# Side-chain variants of a minibinder against a bacterial short-chain enoyl-CoA hydratase

The chosen site on this bacterial short-chain enoyl-CoA hydratase posed a mixed chemical problem. Loops rich in proline, glycine and alanine offered little side chain to grip, and they lay among larger nonpolar residues and scattered charges. An 89-residue helical minibinder had to complement this uneven surface.

Target sequence: MTYETILLAKENGVATITLNRPPMNPLNSQLFKELGHAVDEIAEDNSIKVLIITGSGSKAFAAGADVSEMAYLSPVEVYNFNMGSRKTFDKIENLGKPVIAAIAGITFGGGCELALACDFRFAAENVKIAFPETGLGIIPGGGGTVRLPRLIGVGRAKELIYGGEMIDAVTAEKLGIVTKVVAVDVLMEEAQNYAAKLAVRPSVAMKMAKESIQAGVNLDSSSALNYENQCFITAFASEDAKEGLGAFLEKRKPNYTGK

Starting binder sequence: MDRLRILRESLADVRRAAERSPDPEELRFFADIAEIFVDEIEARGADAIDEVADQFRLAFIYAGLYLQFNSPEFDEKFRRFERLLEELR

Computed backbone of the complex, before any changes:
């Protein structure tokens, strides 16, 4: 499969997907399909432990969805168009591996929504984040009204989405949208360093921790704790759990295999 | 060549409108966006004009909403820049 709108690189247990429709990387239906296919490929590749998603260049991560594809669609056609992008974002959110968004420059609308589907957001100092959709008479349709308030609270999410105000890296970090702000020229190095630290951790435990957290936020507390216990038991049954506990008791370094 | 020079002169007008505004920092950012598209055309040549113009229109939809409500002078110069870019097609 040759990708036209993205680049995929794999090195040292880390995959990097680079959005590649320069200069602004607008998210069209072909990019959503290719991104979804690349995430499926990464899910099946046991040598890959962590995924980084970034944009080509330093001026934009993604300037939003390609609204020209939807402008003349019927409501039913728009529903189907939106379900296509949702499928891809759901694959990212539910990938059994950590996903880091490394974002620089323009990160608008659907670009923000893609970044919100990732587990972590590292930002360059030049990042600009906005949800401008209400000014077009529409709303964020790629999960912004769901994921943003869960991350920063309802009031602040309404403020950003109603007004479409553009915010900088410092504000995004204060709100909790991004977890780390760095200089543009070291963004990818910082993302790769963090990815490398995660990549050496036991894969089954990493997958189960993500699955427990993701499922639990949508359940009542009792059901979430029951589900956590099932995820715990699954991780406990792994070969790496036996190795980790045994190494601890024997006061030696563990040797994880991802099984 | 002459059309690219005219486009850059129009960009200079956009930047001057930004500096005359009450809050020029945000408007400088949108002028910087416009310059990215001119730089891309200059680097890639005529083969890129249609793709770059299409992406500019998408970016302008988002930026234009800010400009219409916040800086009518800047918006007018930015729309002229857009028209000149479209004429390159």
């Amino acid at each position: 499969m040759t990708y036209e709108t993205i680049l995929l690189a794999k090195e040292n247990g880390v995959a990097t997907i680079t959005l590649n429709r320069p200069p602004m990387n607008p998210l069209n239906s072909q990019l959503f399909k290719e991104l979804g296919h690349a995430v499926d490929e990464i899910a099946e590749d046991n040598s890959i432990k962590v995924l980084i998603i970034t944009g080509s260049g330093s001026k934009a991560f993604a300037a939003g969805a390609d609204v020209s594809e939807m402008a003349y669609l019927s409501p039913v056609e728009v529903y189907n168009f939106n379900m296509g992008s949702r499928k891809t974002f759901d694959k990212i959110e539910n990938l059994g591996k950590p996903v880091i968004a490394a974002i620089a420059g323009i990160t608008f609308g659907g670009g923000c929504e893609l970044a919100l589907a990732c587990d972590f957001r590292f930002a360059a100092e030049n990042v600009k984040i906005a949800f401008p959709e209400t000014g077009l008479g529409i709303i964020p349709g790629g999960g912004g009204t769901v994921r943003l308030p869960r991350l920063i609270g309802v009031g602040r999410a309404k403020e950003l989405i109603y007004g479409g105000e553009m915010i900088d890296a410092v504000t995004a970090e204060k709100l909790g949208i991004v977890t780390k702000v760095v200089a543009v020229d070291v963004l990818m190095e910082e993302a790769q360093n963090y990815a490398a630290k995660l990549a050496v951790r036991p894969s089954v435990a990493m997958k189960m921790a993500k699955e427990s957290i993701q499922a639990g936020v949508n359940l009542d507390s009792s059901s979430a704790l029951n589900y956590e216990n099932q995820c715990f038991i699954t991780a406990f049954a792994s070969e790496d759990a036996k190795e980790g506990l045994g190494a601890f008791l024997e006061k030696r370094k563990p040797n994880y295999t991802g099984k | 060549m002459d059309r690219l020079r005219i486009l850059r002169e129009s960009l200079a007008d956009v930047r001057r409108a930004a500096e005359r505004s009450p809050d020029p920092e945000e408007l400088r950012f949108f002028a910087d966006i416009a310059e990215i598209f001119v730089d891309e055309i200059e680097a890639r040549g005529a083969d890129a004009i249609d793709e770059v113009a299409d992406q500019f229109r998408l970016a302008f939809i988002y930026a234009g909403l800010y400009l219409q409500f916040n800086s009518p002078e800047f918006d007018e110069k930015f729309r002229r820049f857009e028209r000149l870019l479209e004429e390159l097609r």

All structures and binding outcomes described here were computed, not measured. Each trial was made from, and compared with, the best design so far, termed the parent. Mutations always refer to the binder.

## Trial 1. I33T

Binder Ile33, in helix 2, rested against target Met24 and Ile106. The predicted outcome of I33T was no real change in binding, and the parent was kept. Thr33 retained only the Met24 contact, and binder Tyr62 lost target Gly64, suggesting that neither lost contact contributed much.

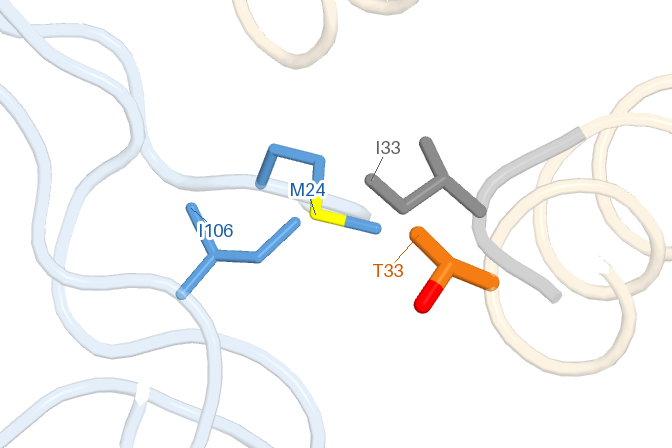
I33T beside target Met24 and Ile106, with the old side chain gray, the new one orange and target residues blue. The close-ups each come from a single predicted structure, whose polar contacts are dashed; some don't hold up in repeat predictions, and the text doesn't count them.

## Trial 2. Q55W

Binder Gln55, in helix 3, hydrogen-bonded to the backbone of target Arg21, Pro22 and Met24 and lay against Pro26. With Q55W in place, the target was predicted to be engaged worse than by the parent, which was retained. The variant could not be placed reliably, but a bulky indole probably could not reproduce the amide's hydrogen bonds.

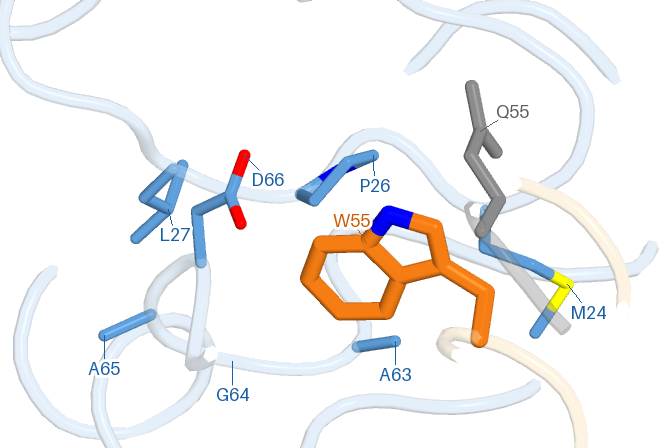
Q55W with target Met24, Pro26, Leu27 and Ala63 to Asp66.

## Trial 3. Q55D

Q55D replaced the same backbone-bonded glutamine with a shorter, acidic residue. The mutant was classified as affinity-reducing in the prediction and set aside. Its binding position was uncertain. Aspartate's carboxylate cannot donate hydrogen bonds, which may have left the target loop's carbonyls without a partner.

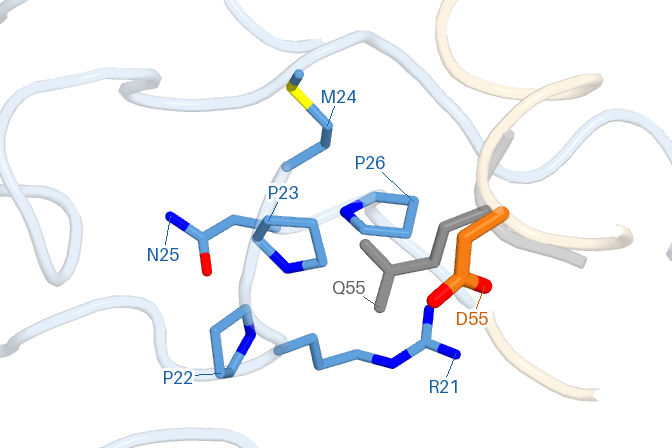
Q55D, laid onto the parent's pose, with target Arg21 to Pro26.

## Trial 4. Y62T

Binder Tyr62, in helix 3, contacted target Gly64 and Pro132. Y62T produced no real change in computed binding and was not adopted. Thr62 touched target Ala130 instead, so an aromatic ring appeared dispensable in this parent.

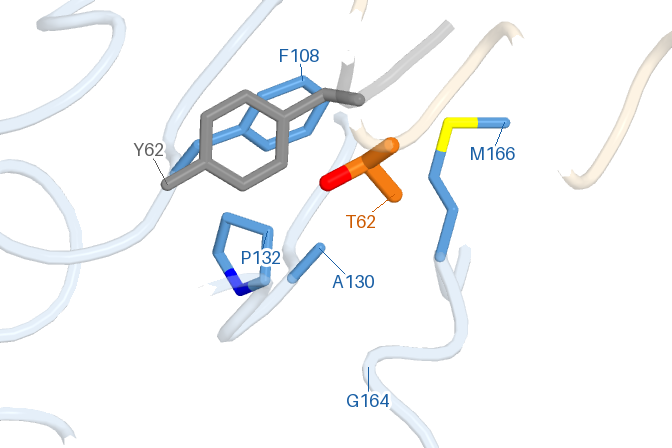
Y62T, with the parent laid onto the new pose, near target Phe108, Ala130 and Pro132.

## Trial 5. F37Y and R44K

In binder helix 2, Phe37 lay against target Pro23 and Met24, while Arg44 grazed target Pro22. With F37Y and R44K in place, modelled engagement was worse, and both were dropped. No dependable complex emerged. A hydroxyl on a nonpolar patch or the loss of the guanidinium group could have been responsible, but the mutations were not separated.

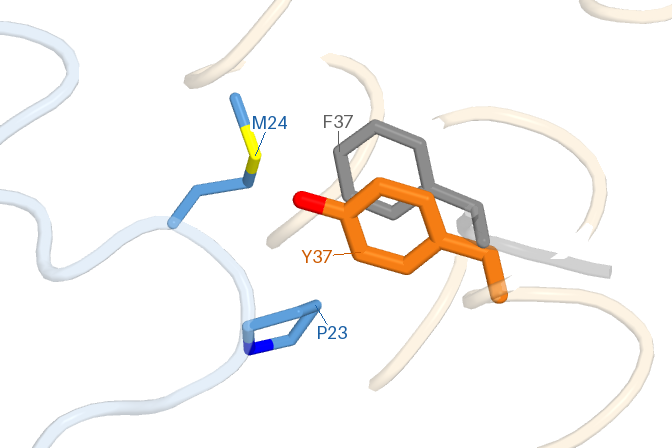
F37Y with target Pro23 and Met24.

## Trial 6. Q55E

Q55E preserved the shape of binder Gln55 but turned the amide that bonded to the target backbone into a carboxylate. The mutation was predicted to be affinity-reducing and was discarded. No trustworthy pose was obtained. Because length was conserved, the lost donor or the added charge was the likely cause.

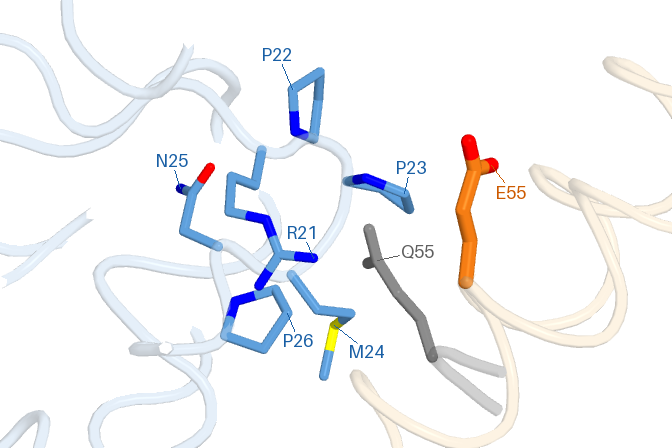
Q55E with target Arg21 to Pro26.

## Trial 7. A59F

Binder Ala59, in helix 3, made no consistent contact with the target. The outcome of A59F was a predicted gain in binding, and this variant became the parent. Phe59 reached target Phe108, probably covering nonpolar surface that a methyl group had left open.

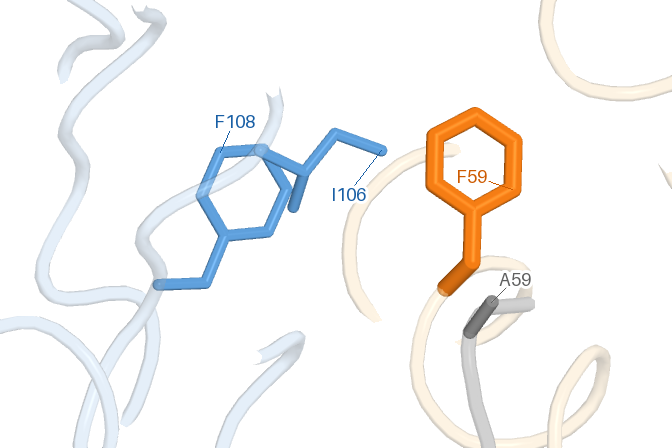
A59F with target Ile106 and Phe108.

## Trial 8. F29Y and E40D

In binder helix 2, Phe29 sat against target Ile106, Lys128 and Met166, and Glu40 against target Pro23. With F29Y and E40D, the target was predicted to be held less well, so the parent stayed. Both new residues kept the same partners, and binder Leu65 gained target Pro132. The contacts therefore did not explain the loss, and neither mutation could be singled out.

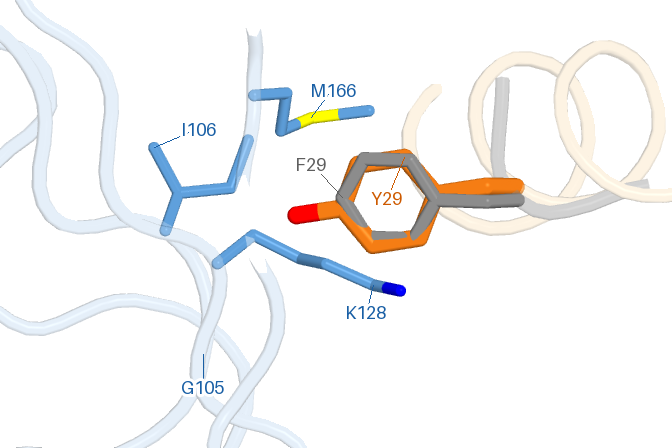
F29Y with target Gly105, Ile106, Lys128 and Met166.

## Trial 9. I33T and L58G

Binder Ile33 contacted target Met24 and Ile106, and binder Leu58, in helix 3, contacted target Val67. The I33T and L58G double mutant was computed to be affinity-enhancing, and both mutations were carried forward. The new residues only brushed those partners, while binder Leu65 gained target Leu136 and binder Phe29 lost target Lys128. Removing the leucine may have let helix 3 settle differently. Although I33T alone had been neutral in an earlier parent, L58G was never tested alone, so the attribution remained tentative.

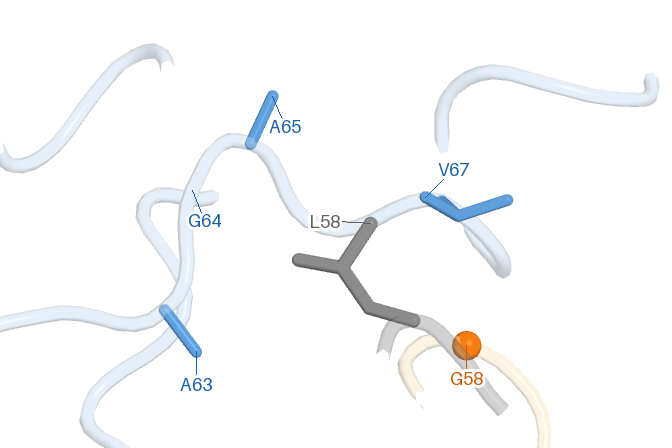
L58G with target Ala63, Gly64, Ala65 and Val67.

## Trial 10. F30W

Binder Phe30, in helix 2, had no lasting partner on the target. F30W resulted in a gain in modelled binding and was kept. Trp30 only skimmed target Phe108, but binder Phe29 regained target Lys128 and binder Phe59 reached target Ala63. The larger ring may have acted partly by adjusting its neighbours.

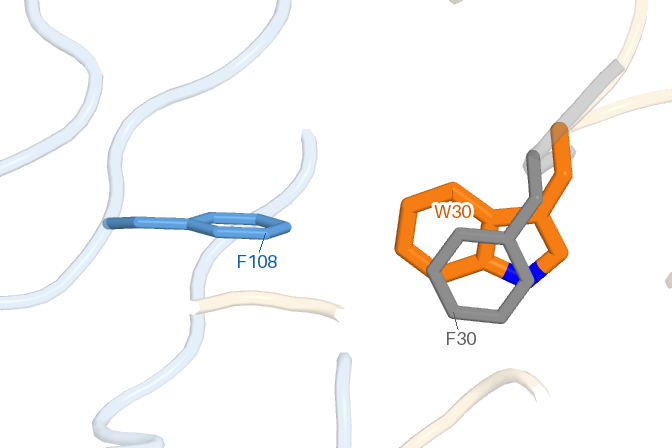
F30W with target Phe108.

## Trial 11. E40K and A63P

Binder Glu40 lay against target Pro22 and Pro23, and binder Ala63, in helix 3, lightly touched target Phe108. With E40K and A63P in place, predicted engagement was far worse than for the parent, and the pair was rejected. The binder's placement was unreliable. Proline plausibly disrupted helix 3, although the charge reversal could also have contributed.

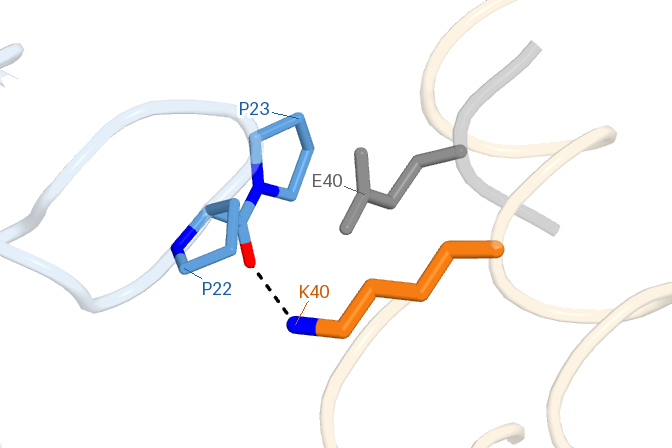
E40K with target Pro22 and Pro23.

## Trial 12. F59W

Binder Phe59 by then nestled among target Met24, Ala63, Ile106 and Phe108. The prediction classified F59W as affinity-enhancing, and it entered the parent. Trp59 kept the same partners, while binder Thr33 lost target Ile106. The progression from alanine through phenylalanine to tryptophan suggested that a larger ring filled this nonpolar patch more completely.

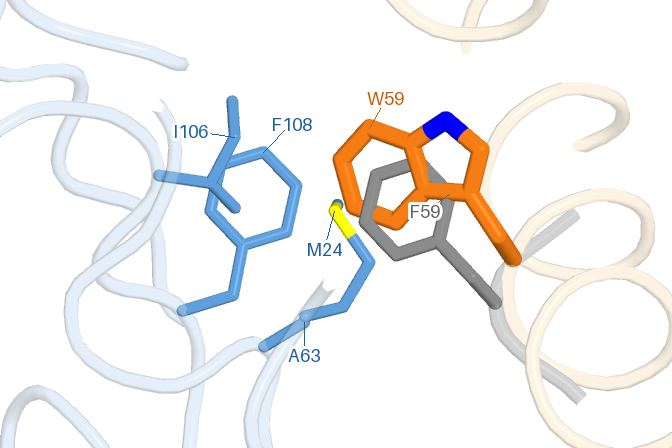
F59W with target Met24, Ala63, Ile106 and Phe108.

## Trial 13. Y62F

In this parent, binder Tyr62 leaned on target Pro132 and Leu136. The computed outcome of Y62F was essentially unchanged binding, and tyrosine was retained. Phe62 made the same contacts, implying that the hydroxyl added little.

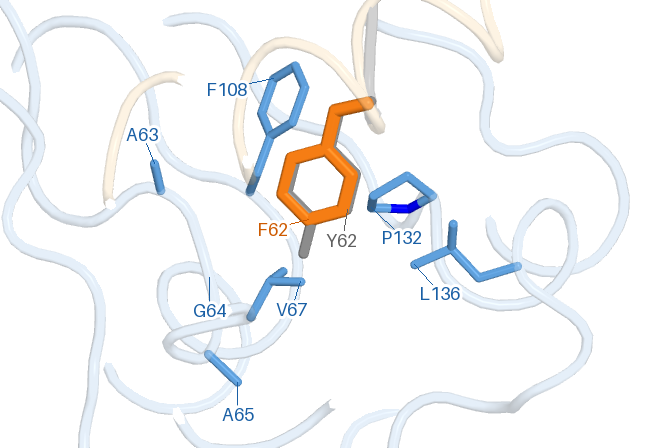
Y62F with target residues including Phe108, Pro132 and Leu136.

## Trial 14. Y62R

Y62R exchanged the ring lying on target Pro132 and Leu136 for a flexible, cationic side chain. With it in place, the target was predicted to be engaged worse, and the parent stood. Arg62 left those partners, contacted target Gly64 and hydrogen-bonded to the backbone of target Ala63 and Ala65. Since threonine and phenylalanine had been tolerated, the cost of partly burying a charge may have outweighed the new bonds.

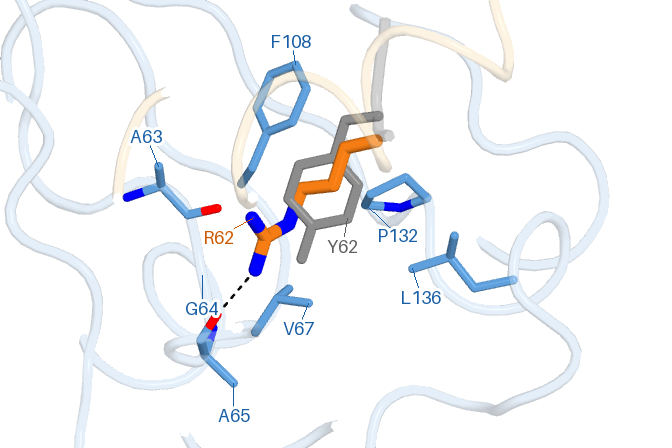
Y62R with target residues including Ala63, Gly64, Ala65, Pro132 and Leu136.

## Trial 15. I36V

Binder Ile36, in helix 2, touched target Pro23, Met24 and Lys59. I36V was modelled as affinity-neutral and was not carried forward. Val36 lost Met24 but kept the others, which apparently sufficed.

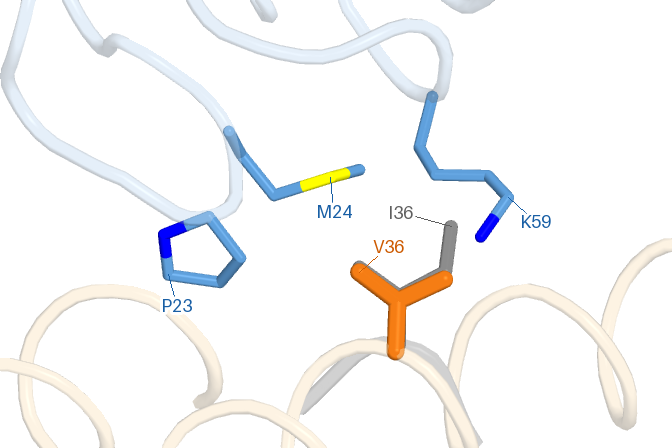
I36V with target Pro23, Met24 and Lys59.

## Trial 16. Q55V and R57N

Binder Gln55 still bonded to the backbone of target Arg21, Pro22 and Met24, whereas binder Arg57, also in helix 3, had no regular target contact. The outcome of Q55V with R57N was a large predicted loss of binding, and neither was kept. Val55 touched target Pro23, Met24 and Pro26 without hydrogen bonding, and Asn57 found no stable partner. Binder Arg44 also lost its hydrogen bond to the target Pro22 backbone. The earlier results at position 55 made Q55V the likelier cause, although an effect of R57N was not excluded.

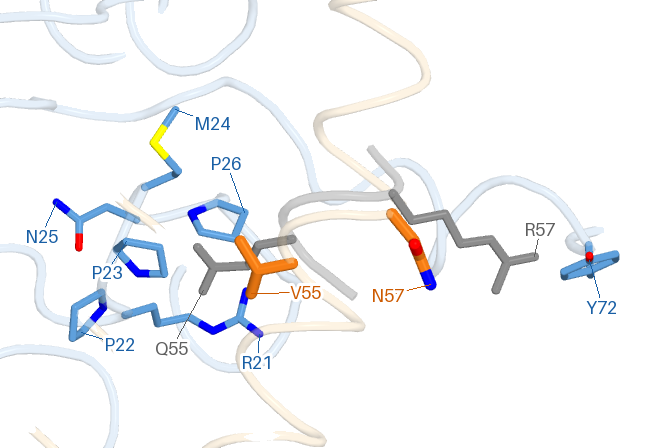
Q55V and R57N with target Arg21 to Pro26 and Tyr72.

## The resulting design

The best design overall was that of trial 12, which differed from the start by F30W, I33T, L58G and A59W. It was predicted to bind far better than the starting design, and its interface was modelled with confidence.

Final binder sequence: MDRLRILRESLADVRRAAERSPDPEELRFWADTAEIFVDEIEARGADAIDEVADQFRGWFIYAGLYLQFNSPEFDEKFRRFERLLEELR

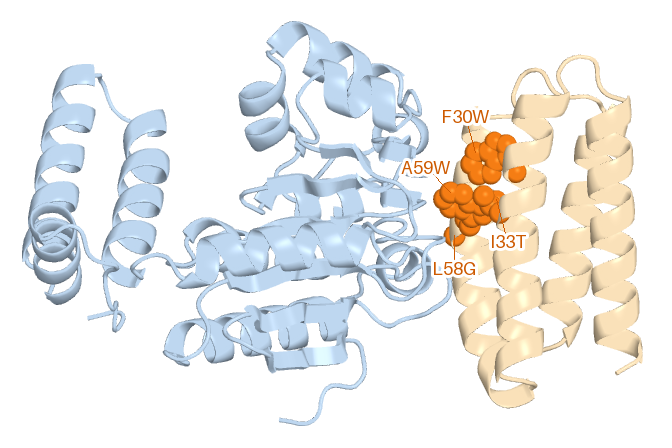
The whole final complex, with the target pale blue, the binder pale orange and side chains that differ from the start as orange spheres.

## What the predictions favored

The predictions favored a binder that combined hydrogen bonds to the target's Arg21 to Met24 loop backbone with broad nonpolar packing. Binder position 55 called for glutamine, since every variant that replaced it fared worse. Position 59 called for a large aromatic residue, preferably tryptophan, against target Met24, Ala63, Ile106 and Phe108. Tryptophan was also preferred at position 30, where it finally lay against target Met166, and Gly58 was favored in combination with Thr33.

Around these positions, binder Phe29 covered target Ile106, Lys128 and Met166, and binder Phe37 covered target Pro23 and Met24. Binder Leu65 and Tyr66 packed around target Pro132, and binder Glu51 formed a salt bridge with target Arg21, but none of these residues was tested individually. Binder position 36 accepted isoleucine or valine, and position 62 accepted the uncharged residues tried.

The predictions disfavored acidic or nonpolar side chains at binder position 55 and arginine at position 62. They also disfavored F37Y with R44K, F29Y with E40D and, more strongly, E40K with a proline at position 63 in helix 3, although each of these cautions applied only to the pair.